Researcher: The target is a DUF2200 domain-containing protein from Lacticaseibacillus: MTKSVGEMKMASIYALYLNKVRRKGRSQAELNAVLGWLTGWPEEELAALPETLTVAHFCDQAKWTTHADQISGMICGVRVEKVTDPLMRRVREMDKVVDELAKGRPIAKIIRSGQPN

The starting nanobody is: QVQLQESGGGLVQAGGSLRLSCAASGNIFIIADMGWYRQAPGKEREFVAGIKWNGRPDYADSVKGRFTISRDNAKNTVYLQMNSLKPEDTAVYYCAVLFLSGSPRGGEPDYWGQGTQVTVSS

Structure prediction before any mutation:
């Protein structure tokens, strides 16, 4: 039986994100700040995700930033802005900002806003 | 935590075949790339074959046409079919996971297996 990304456990995805950014010299606090901005999940809850929480449920409960549509570019061989499945678009948005963090981009440049700061 | 377990190594005569398996914990294959690497005594670990999350394979020039990588998402297992083996294929073979990487060939794996010995005698 093939499982969809939505049926995967979000804690498992988070662990992959954390391992990736730590190997690149970034902290868990920085990961939580970026994901917290994007998804609206409190940073302390991101650090303690229930092992039963699916990716689909996590995304449904998220209070996505109104600036998420400004996330664009290649990740995992696809362009984020061209992903048509709503759940997969949210997953690719998370993937993209985590990749930017892992590549050393300052958080101020990762966080998209409606006004220059 | 991702755990990887390789199996299927052994001793084989030149020209023979072996099939390596790598079982992964969790259902990570739909989001991650998988790779096989090898390390011969006294040499650096080198890329052998990779398969992207979307199924696209890639191979080192030295094994292209002889080795085939595949995966079974239902079993969370990646395979390396090794045909026409040569003594220079002798090495410890490692399974690896690459998450958010551009390419298994040039990527830095995030997780490694423990390795399985392949020995090809002439």
């Amino acid at each position: 039986m093939t499982k969809s990304v939505g049926e995967m456990k979000m804690a498992s995805i988070y662990a992959l994100y954390l391992n990736k950014v730590r190997r690149k010299g970034r902290s868990q606090a920085e990961l939580n700040a970026v994901l917290g901005w994007l998804t609206g999940w409190p940073e302390e809850e991101l650090a303690a995700l229930p092992e039963t929480l699916t990716v689909a449920h996590f995304c449904d409960q998220a209070k996505w930033t109104t600036h998420a549509d400004q996330i664009s570019g290649m990740i995992c061989g696809v362009r984020v802005e061209k992903v048509t499945d709503p759940l997969m678009r949210r997953v690719r948005e998370m993937d993209k900002v985590v990749d930017e963090l892992a590549k050393g981009r300052p958080i101020a440049k990762i966080i998209r806003s409606g006004q220059p700061n | 935590q991702v755990q990887l377990q390789e199996s299927g190594g052994g001793l084989v005569q030149a020209g023979g075949s072996l099939r390596l398996s790598c079982a992964a914990s969790g259902n990570i294959f739909i989001i991650a790339d998988m790779g096989w690497y090898r390390q011969a005594p006294g040499k650096e670990r080198e890329f052998v074959a990779g398969i992207k999350w979307n199924g696209r394979p890639d191979y080192a020039d030295s094994v292209k046409g002889r080795f085939t990588i595949s995966r079974d998402n239902a079993k969370n297992t990646v395979y390396l079919q090794m045909n026409s083996l040569k003594p220079e294929d002798t090495a410890v073979y490692y399974c690896a996971v690459l998450f958010l990487s551009g390419s298994p060939r040039g990527g830095e794996p995030d997780y490694w297996g423990q390795g399985t010995q392949v020995t090809v005698s002439s």

Modeller: All structures and binding effects here are computed predictions, with no experimental test behind them.

Researcher: What does P109W do in the binder's CDR3?

Modeller: It is strongly disfavored by the calculation. The backbone of P109 hydrogen-bonds to target R23, whereas tryptophan finds no lasting partner, and binder Y111 loses its packing against target N19. Proline's rigid ring may help shape this loop.

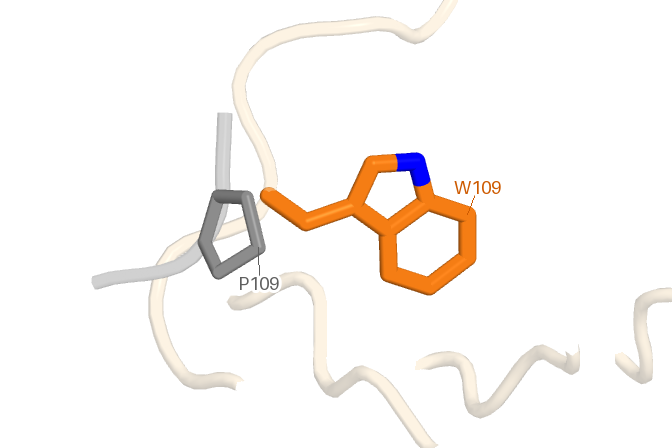
P109W, with the old side chain gray and the new one orange; target residues, blue in these close-ups, are too distant to appear here. Each close-up shows one of several predicted models, with close polar atoms joined by dashes; the discussion ignores those that don't recur across predictions.

Researcher: What about L100H, also in CDR3?

Modeller: It is predicted to diminish binding sharply. Leucine nestles against target Y17, K20, D95 and V98, while the histidine candidate cannot be placed reliably. The aromatic ring and aliphatic carbons lining this site probably suit a nonpolar partner better.

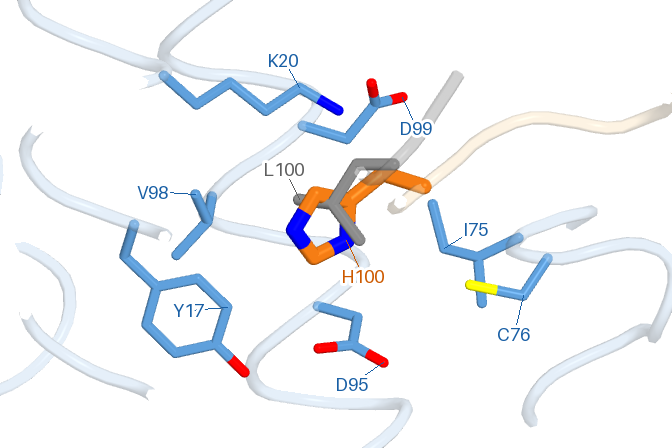
L100H among target Y17, K20, D95, V98 and their neighbors.

Researcher: And I31V, in CDR1?

Modeller: That is predicted to be neutral. Valine, one carbon smaller, keeps the contacts with target V5 and M8 and exchanges L16 for I13. Either branched side chain seems adequate for this hydrophobic patch. The reference, our best design so far, keeps isoleucine.

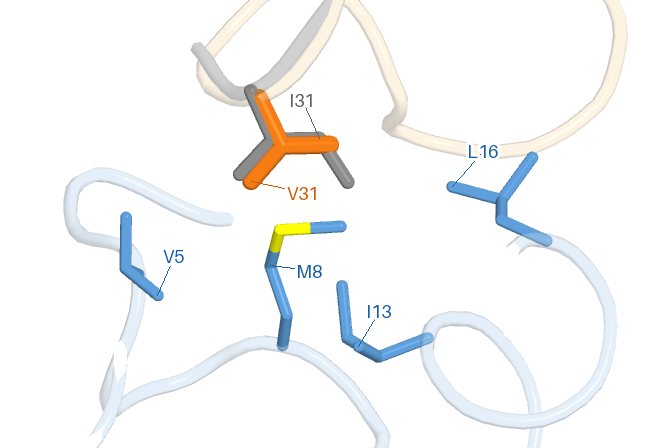
I31V beside target V5, M8, I13 and L16.

Researcher: How does N27E in CDR1 fare?

Modeller: It is expected to make little difference. Asparagine only grazes target M8. Glutamate packs against it, forms a salt bridge with target K3, and hydrogen-bonds to target S12 and the K9 backbone. However, binder E108 loses its salt bridge to target R23, which may offset those gains. N27 stays.

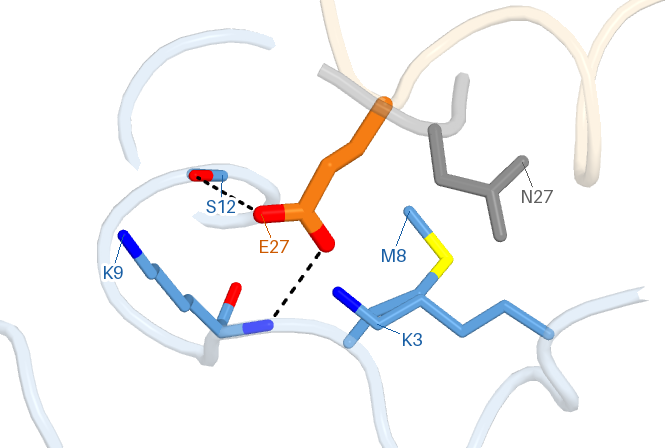
N27E with target K3, M8, K9 and S12.

Researcher: What happens with P109E?

Modeller: It is expected to hurt considerably. An acid might seem a natural partner for target R23, which bonds to the proline backbone, but no reliable binding arrangement emerges. Losing proline's constraint may matter more than any charge attraction.

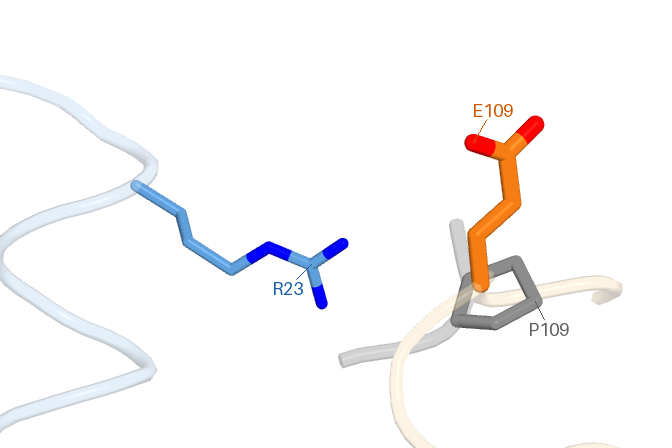
P109E near target R23.

Researcher: And P109L?

Modeller: It is disfavored by the calculation. Leucine preserves the backbone hydrogen bond to target R23, so the contacts do not explain the decline. Again, loop shape is a plausible cause.

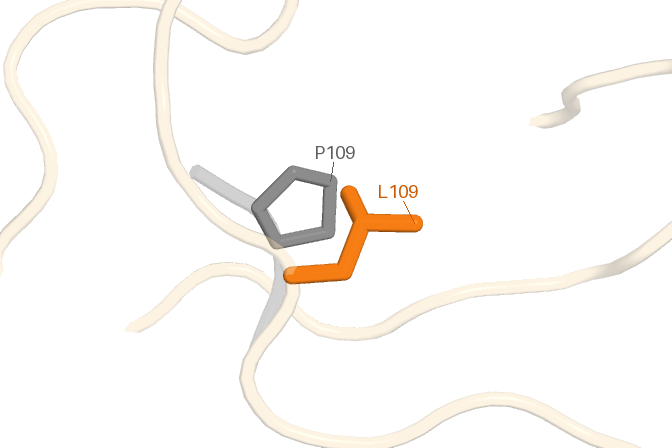
P109L, with no target residue near enough to show.

Researcher: What does L100E do?

Modeller: It is predicted to be highly deleterious. Leucine's packing against target Y17, K20, D95 and V98 gives way to an uncertain placement. Burying a carboxylate near D95 is probably costly, even with K20 nearby.

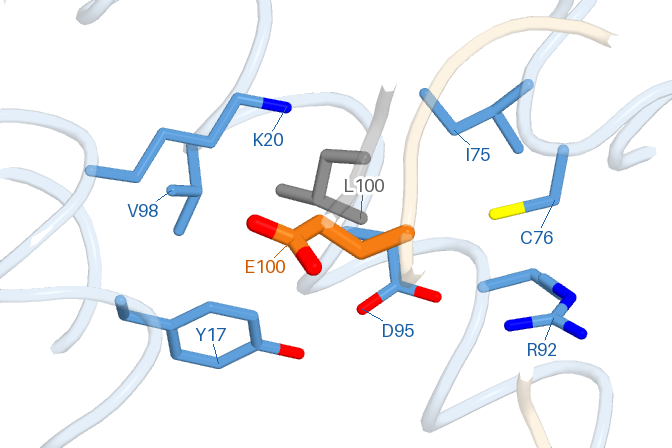
L100E with target residues including Y17, K20, R92 and D95.

Researcher: What about G102D in CDR3?

Modeller: It is predicted to boost binding. Glycine has no persistent target contact, whereas aspartate hydrogen-bonds to the backbone of target C76 and G77. Its carboxylate can accept bonds from backbone amides, plausibly tethering CDR3 to that loop. This candidate becomes the reference.

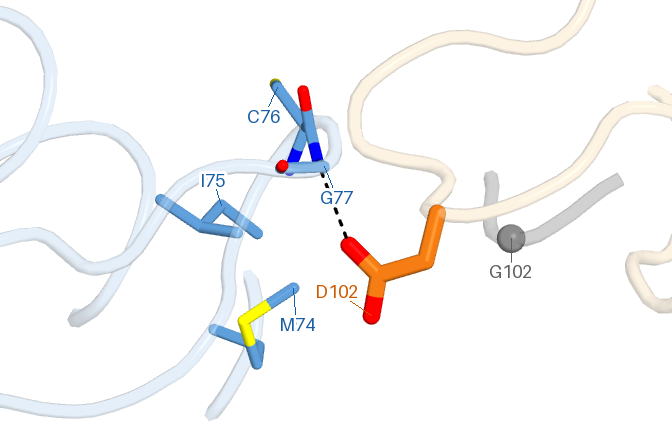
G102D beside target M74, I75, C76 and G77.

Researcher: How does L100E behave with D102 present?

Modeller: It remains strongly disfavored by the calculation. Leucine in this reference also touches target D99, so its surroundings include another acid that could repel glutamate. The mutant again has no dependable placement.

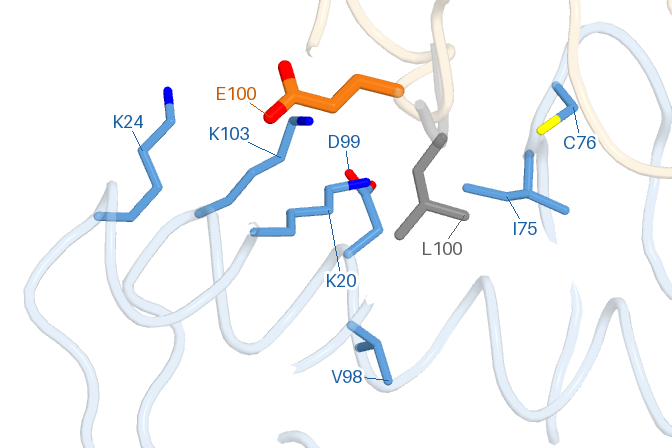
L100E with target residues including K20, K24, V98 and D99.

Researcher: And L100V?

Modeller: It is predicted to diminish binding greatly. Valine keeps target K20 and D95 and picks up I75, but loses Y17, V98 and D99. Binder S101 gains a backbone hydrogen bond to target C76, while binder D102 loses its bond there and lies against target M74, near the like-charged D99. Binder P109 also loses its bond to target R23. Hydrophobicity alone seems insufficient without leucine's reach.

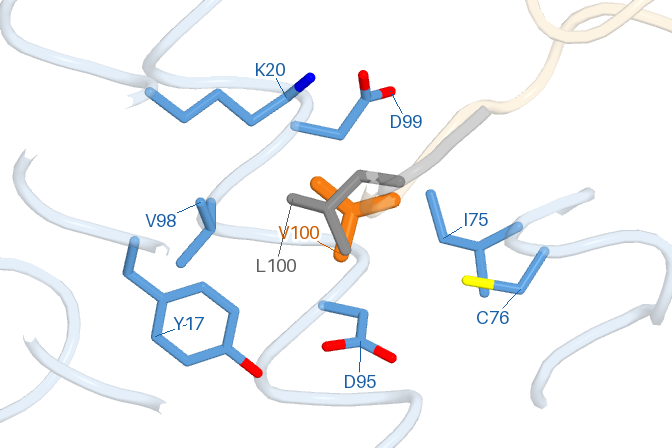
L100V with target residues including Y17, K20, I75 and D95.

Researcher: What if N27F and I30T in CDR1 are combined with L100Q?

Modeller: Together they are expected to hurt badly. In the reference, binder N27 hydrogen-bonds to target T2, I30 rests against target S4, V5 and M8, and L100 occupies the site by target Y17. The candidate's placement is too uncertain to assign new contacts. Losing leucine is a plausible cause, but the mutations' effects cannot be separated.

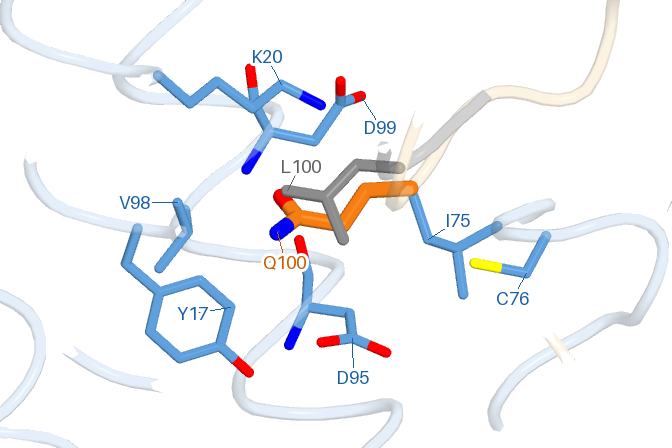
L100Q with target residues including Y17, K20, D95 and V98.

Researcher: What does D110N do in CDR3?

Modeller: It is predicted to be strongly deleterious. The salt bridge to target K20 is replaced by a hydrogen bond to target N19, and binder Y111 loses its own bond to N19. Binder L100 gains contact with target I75, but binder D102 loses its bond to target C76 and sits near the target's acidic D99. Since asparagine is about the size of aspartate, the missing charge is probably responsible.

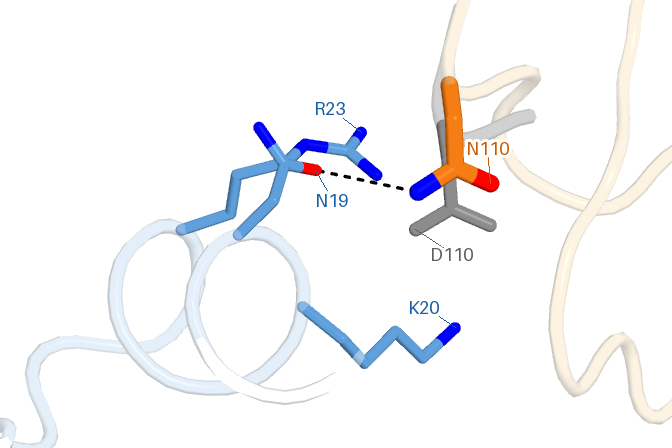
D110N beside target N19, K20 and R23.

Researcher: How does I31V fare in the current reference?

Modeller: It is again predicted to be neutral. Both side chains contact target V5, M8 and I13, suggesting that isoleucine's extra carbon adds little. The mutation is not carried forward.

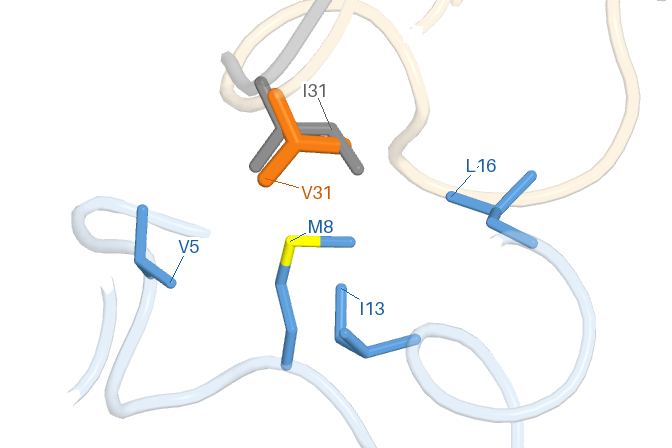
I31V with target V5, M8, I13 and L16.

Researcher: And I30L next door?

Modeller: It is favored by the calculation and joins G102D in the reference. Leucine keeps the packing against target S4 and M8 but gives up V5. The contacts alone do not explain the gain, though branching farther from the backbone may fit this surface more comfortably.

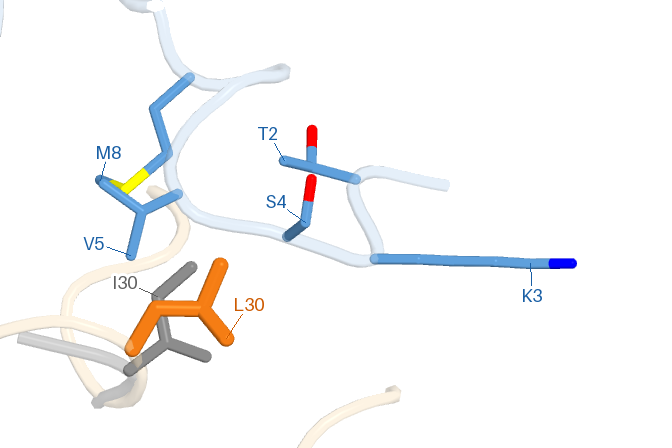
I30L alongside target T2, K3, S4, V5 and M8.

Researcher: What about A32S in CDR1?

Modeller: It is expected to hurt. Neither residue engages the target consistently, but W53 in the binder's CDR2 loses its packing against target C76. The added hydroxyl may act indirectly, by disturbing the neighboring loop.

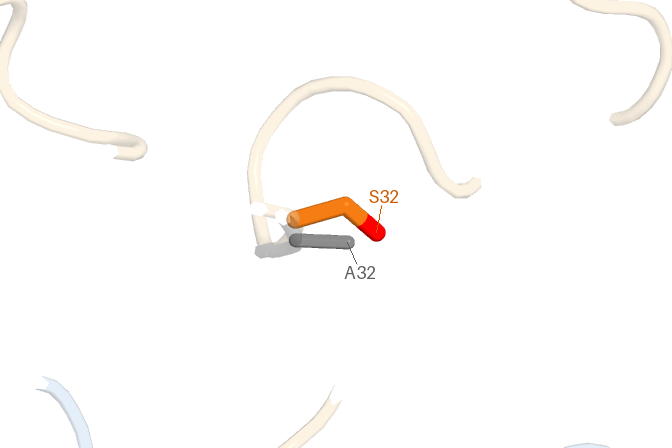
A32S, with no target residue within drawing distance.

Researcher: What comes of combining M34V in CDR1, K52R in CDR2 and E108D in CDR3?

Modeller: The combination is predicted to be beneficial, and all three enter the reference. Position 34 has no stable target contact before or after. K52 brushes target C76, and R52 brushes both C76 and G77. E108 forms a salt bridge with target K24, while the shorter D108 pairs with both R23 and K24. Meanwhile, binder D102 loses its bond to target C76. The added charge pairing may help, but no single mutation can be credited.

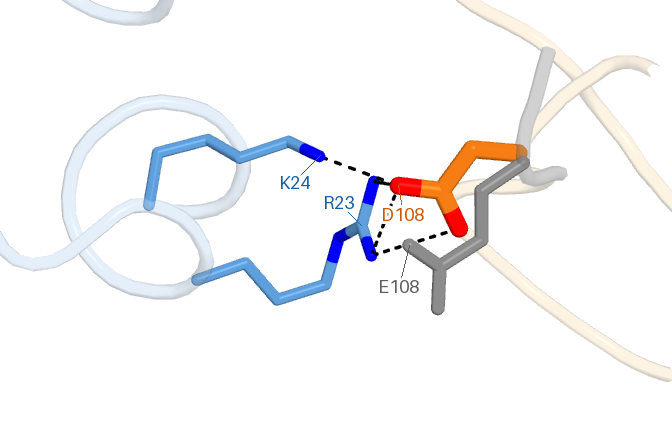
E108D with target R23 and K24.

Researcher: And P109R?

Modeller: It is predicted to diminish binding substantially. Proline only skims target R23 in this reference, while arginine makes a backbone hydrogen bond to it, so the contacts do not account for the loss. With aromatic, acidic, aliphatic and basic replacements all disfavored, proline's backbone geometry is the likeliest common factor.

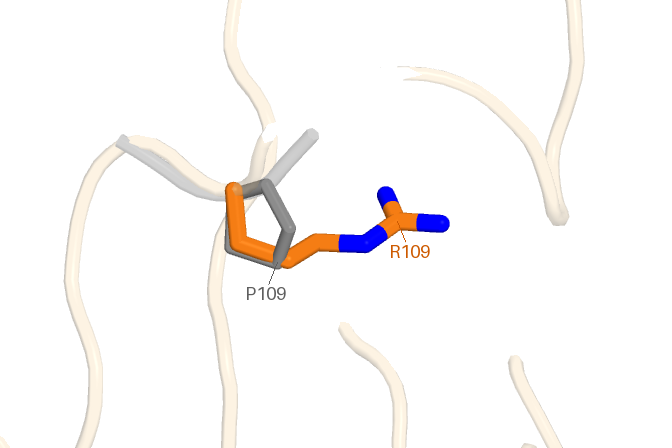
P109R, with no target residue close enough to appear.

Researcher: Which design comes out best overall?

Modeller: The one carrying I30L, M34V, K52R, G102D and E108D. The calculation strongly favors it over the start, and its interface is modelled with confidence. Its sequence is: QVQLQESGGGLVQAGGSLRLSCAASGNIFLIADVGWYRQAPGKEREFVAGIRWNGRPDYADSVKGRFTISRDNAKNTVYLQMNSLKPEDTAVYYCAVLFLSDSPRGGDPDYWGQGTQVTVSS

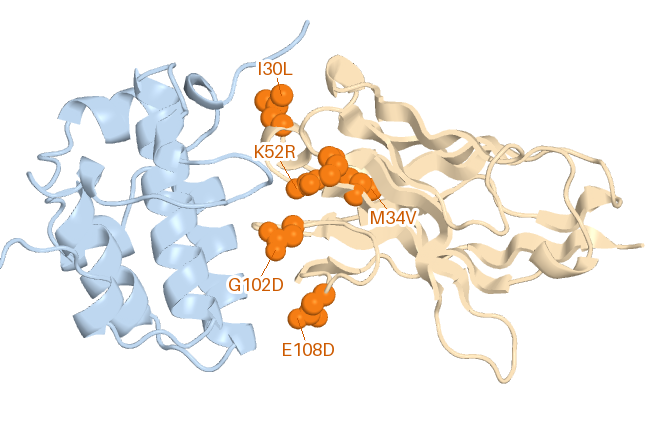
The whole final complex, with the target pale blue, the binder pale orange and the side chains that differ from the start as orange spheres.

Researcher: So what does this target want from a binder?

Modeller: The predictions favor hydrophobic packing against its helices, combined with acids facing its basic patch. Binder L100 sits against target Y17, D95, V98 and D99, with binder F99 alongside on target L16 and Y17. In CDR1, aliphatic residues are favored: I28 meets target L16, L30 meets target K3, S4 and M8, and isoleucine or valine at 31 covers target V5 and M8. Binder W53 holds the target loop at C76 and V78, and binder Y111 lies on target L16 and N19, although I28 and these aromatics are not compared with alternatives.

The favored design pairs aspartates at 108 and 110 with target K20, R23 and K24. Aspartate is also preferred to glycine at binder position 102, though its bond to target C76 does not persist.

The predictions argue against replacing binder P109, neutralizing D110, putting serine at 32, or making position 100 shorter, polar or charged. They also give no assurance that an added hydrogen bond or salt bridge helps, since contacts elsewhere can be lost in exchange.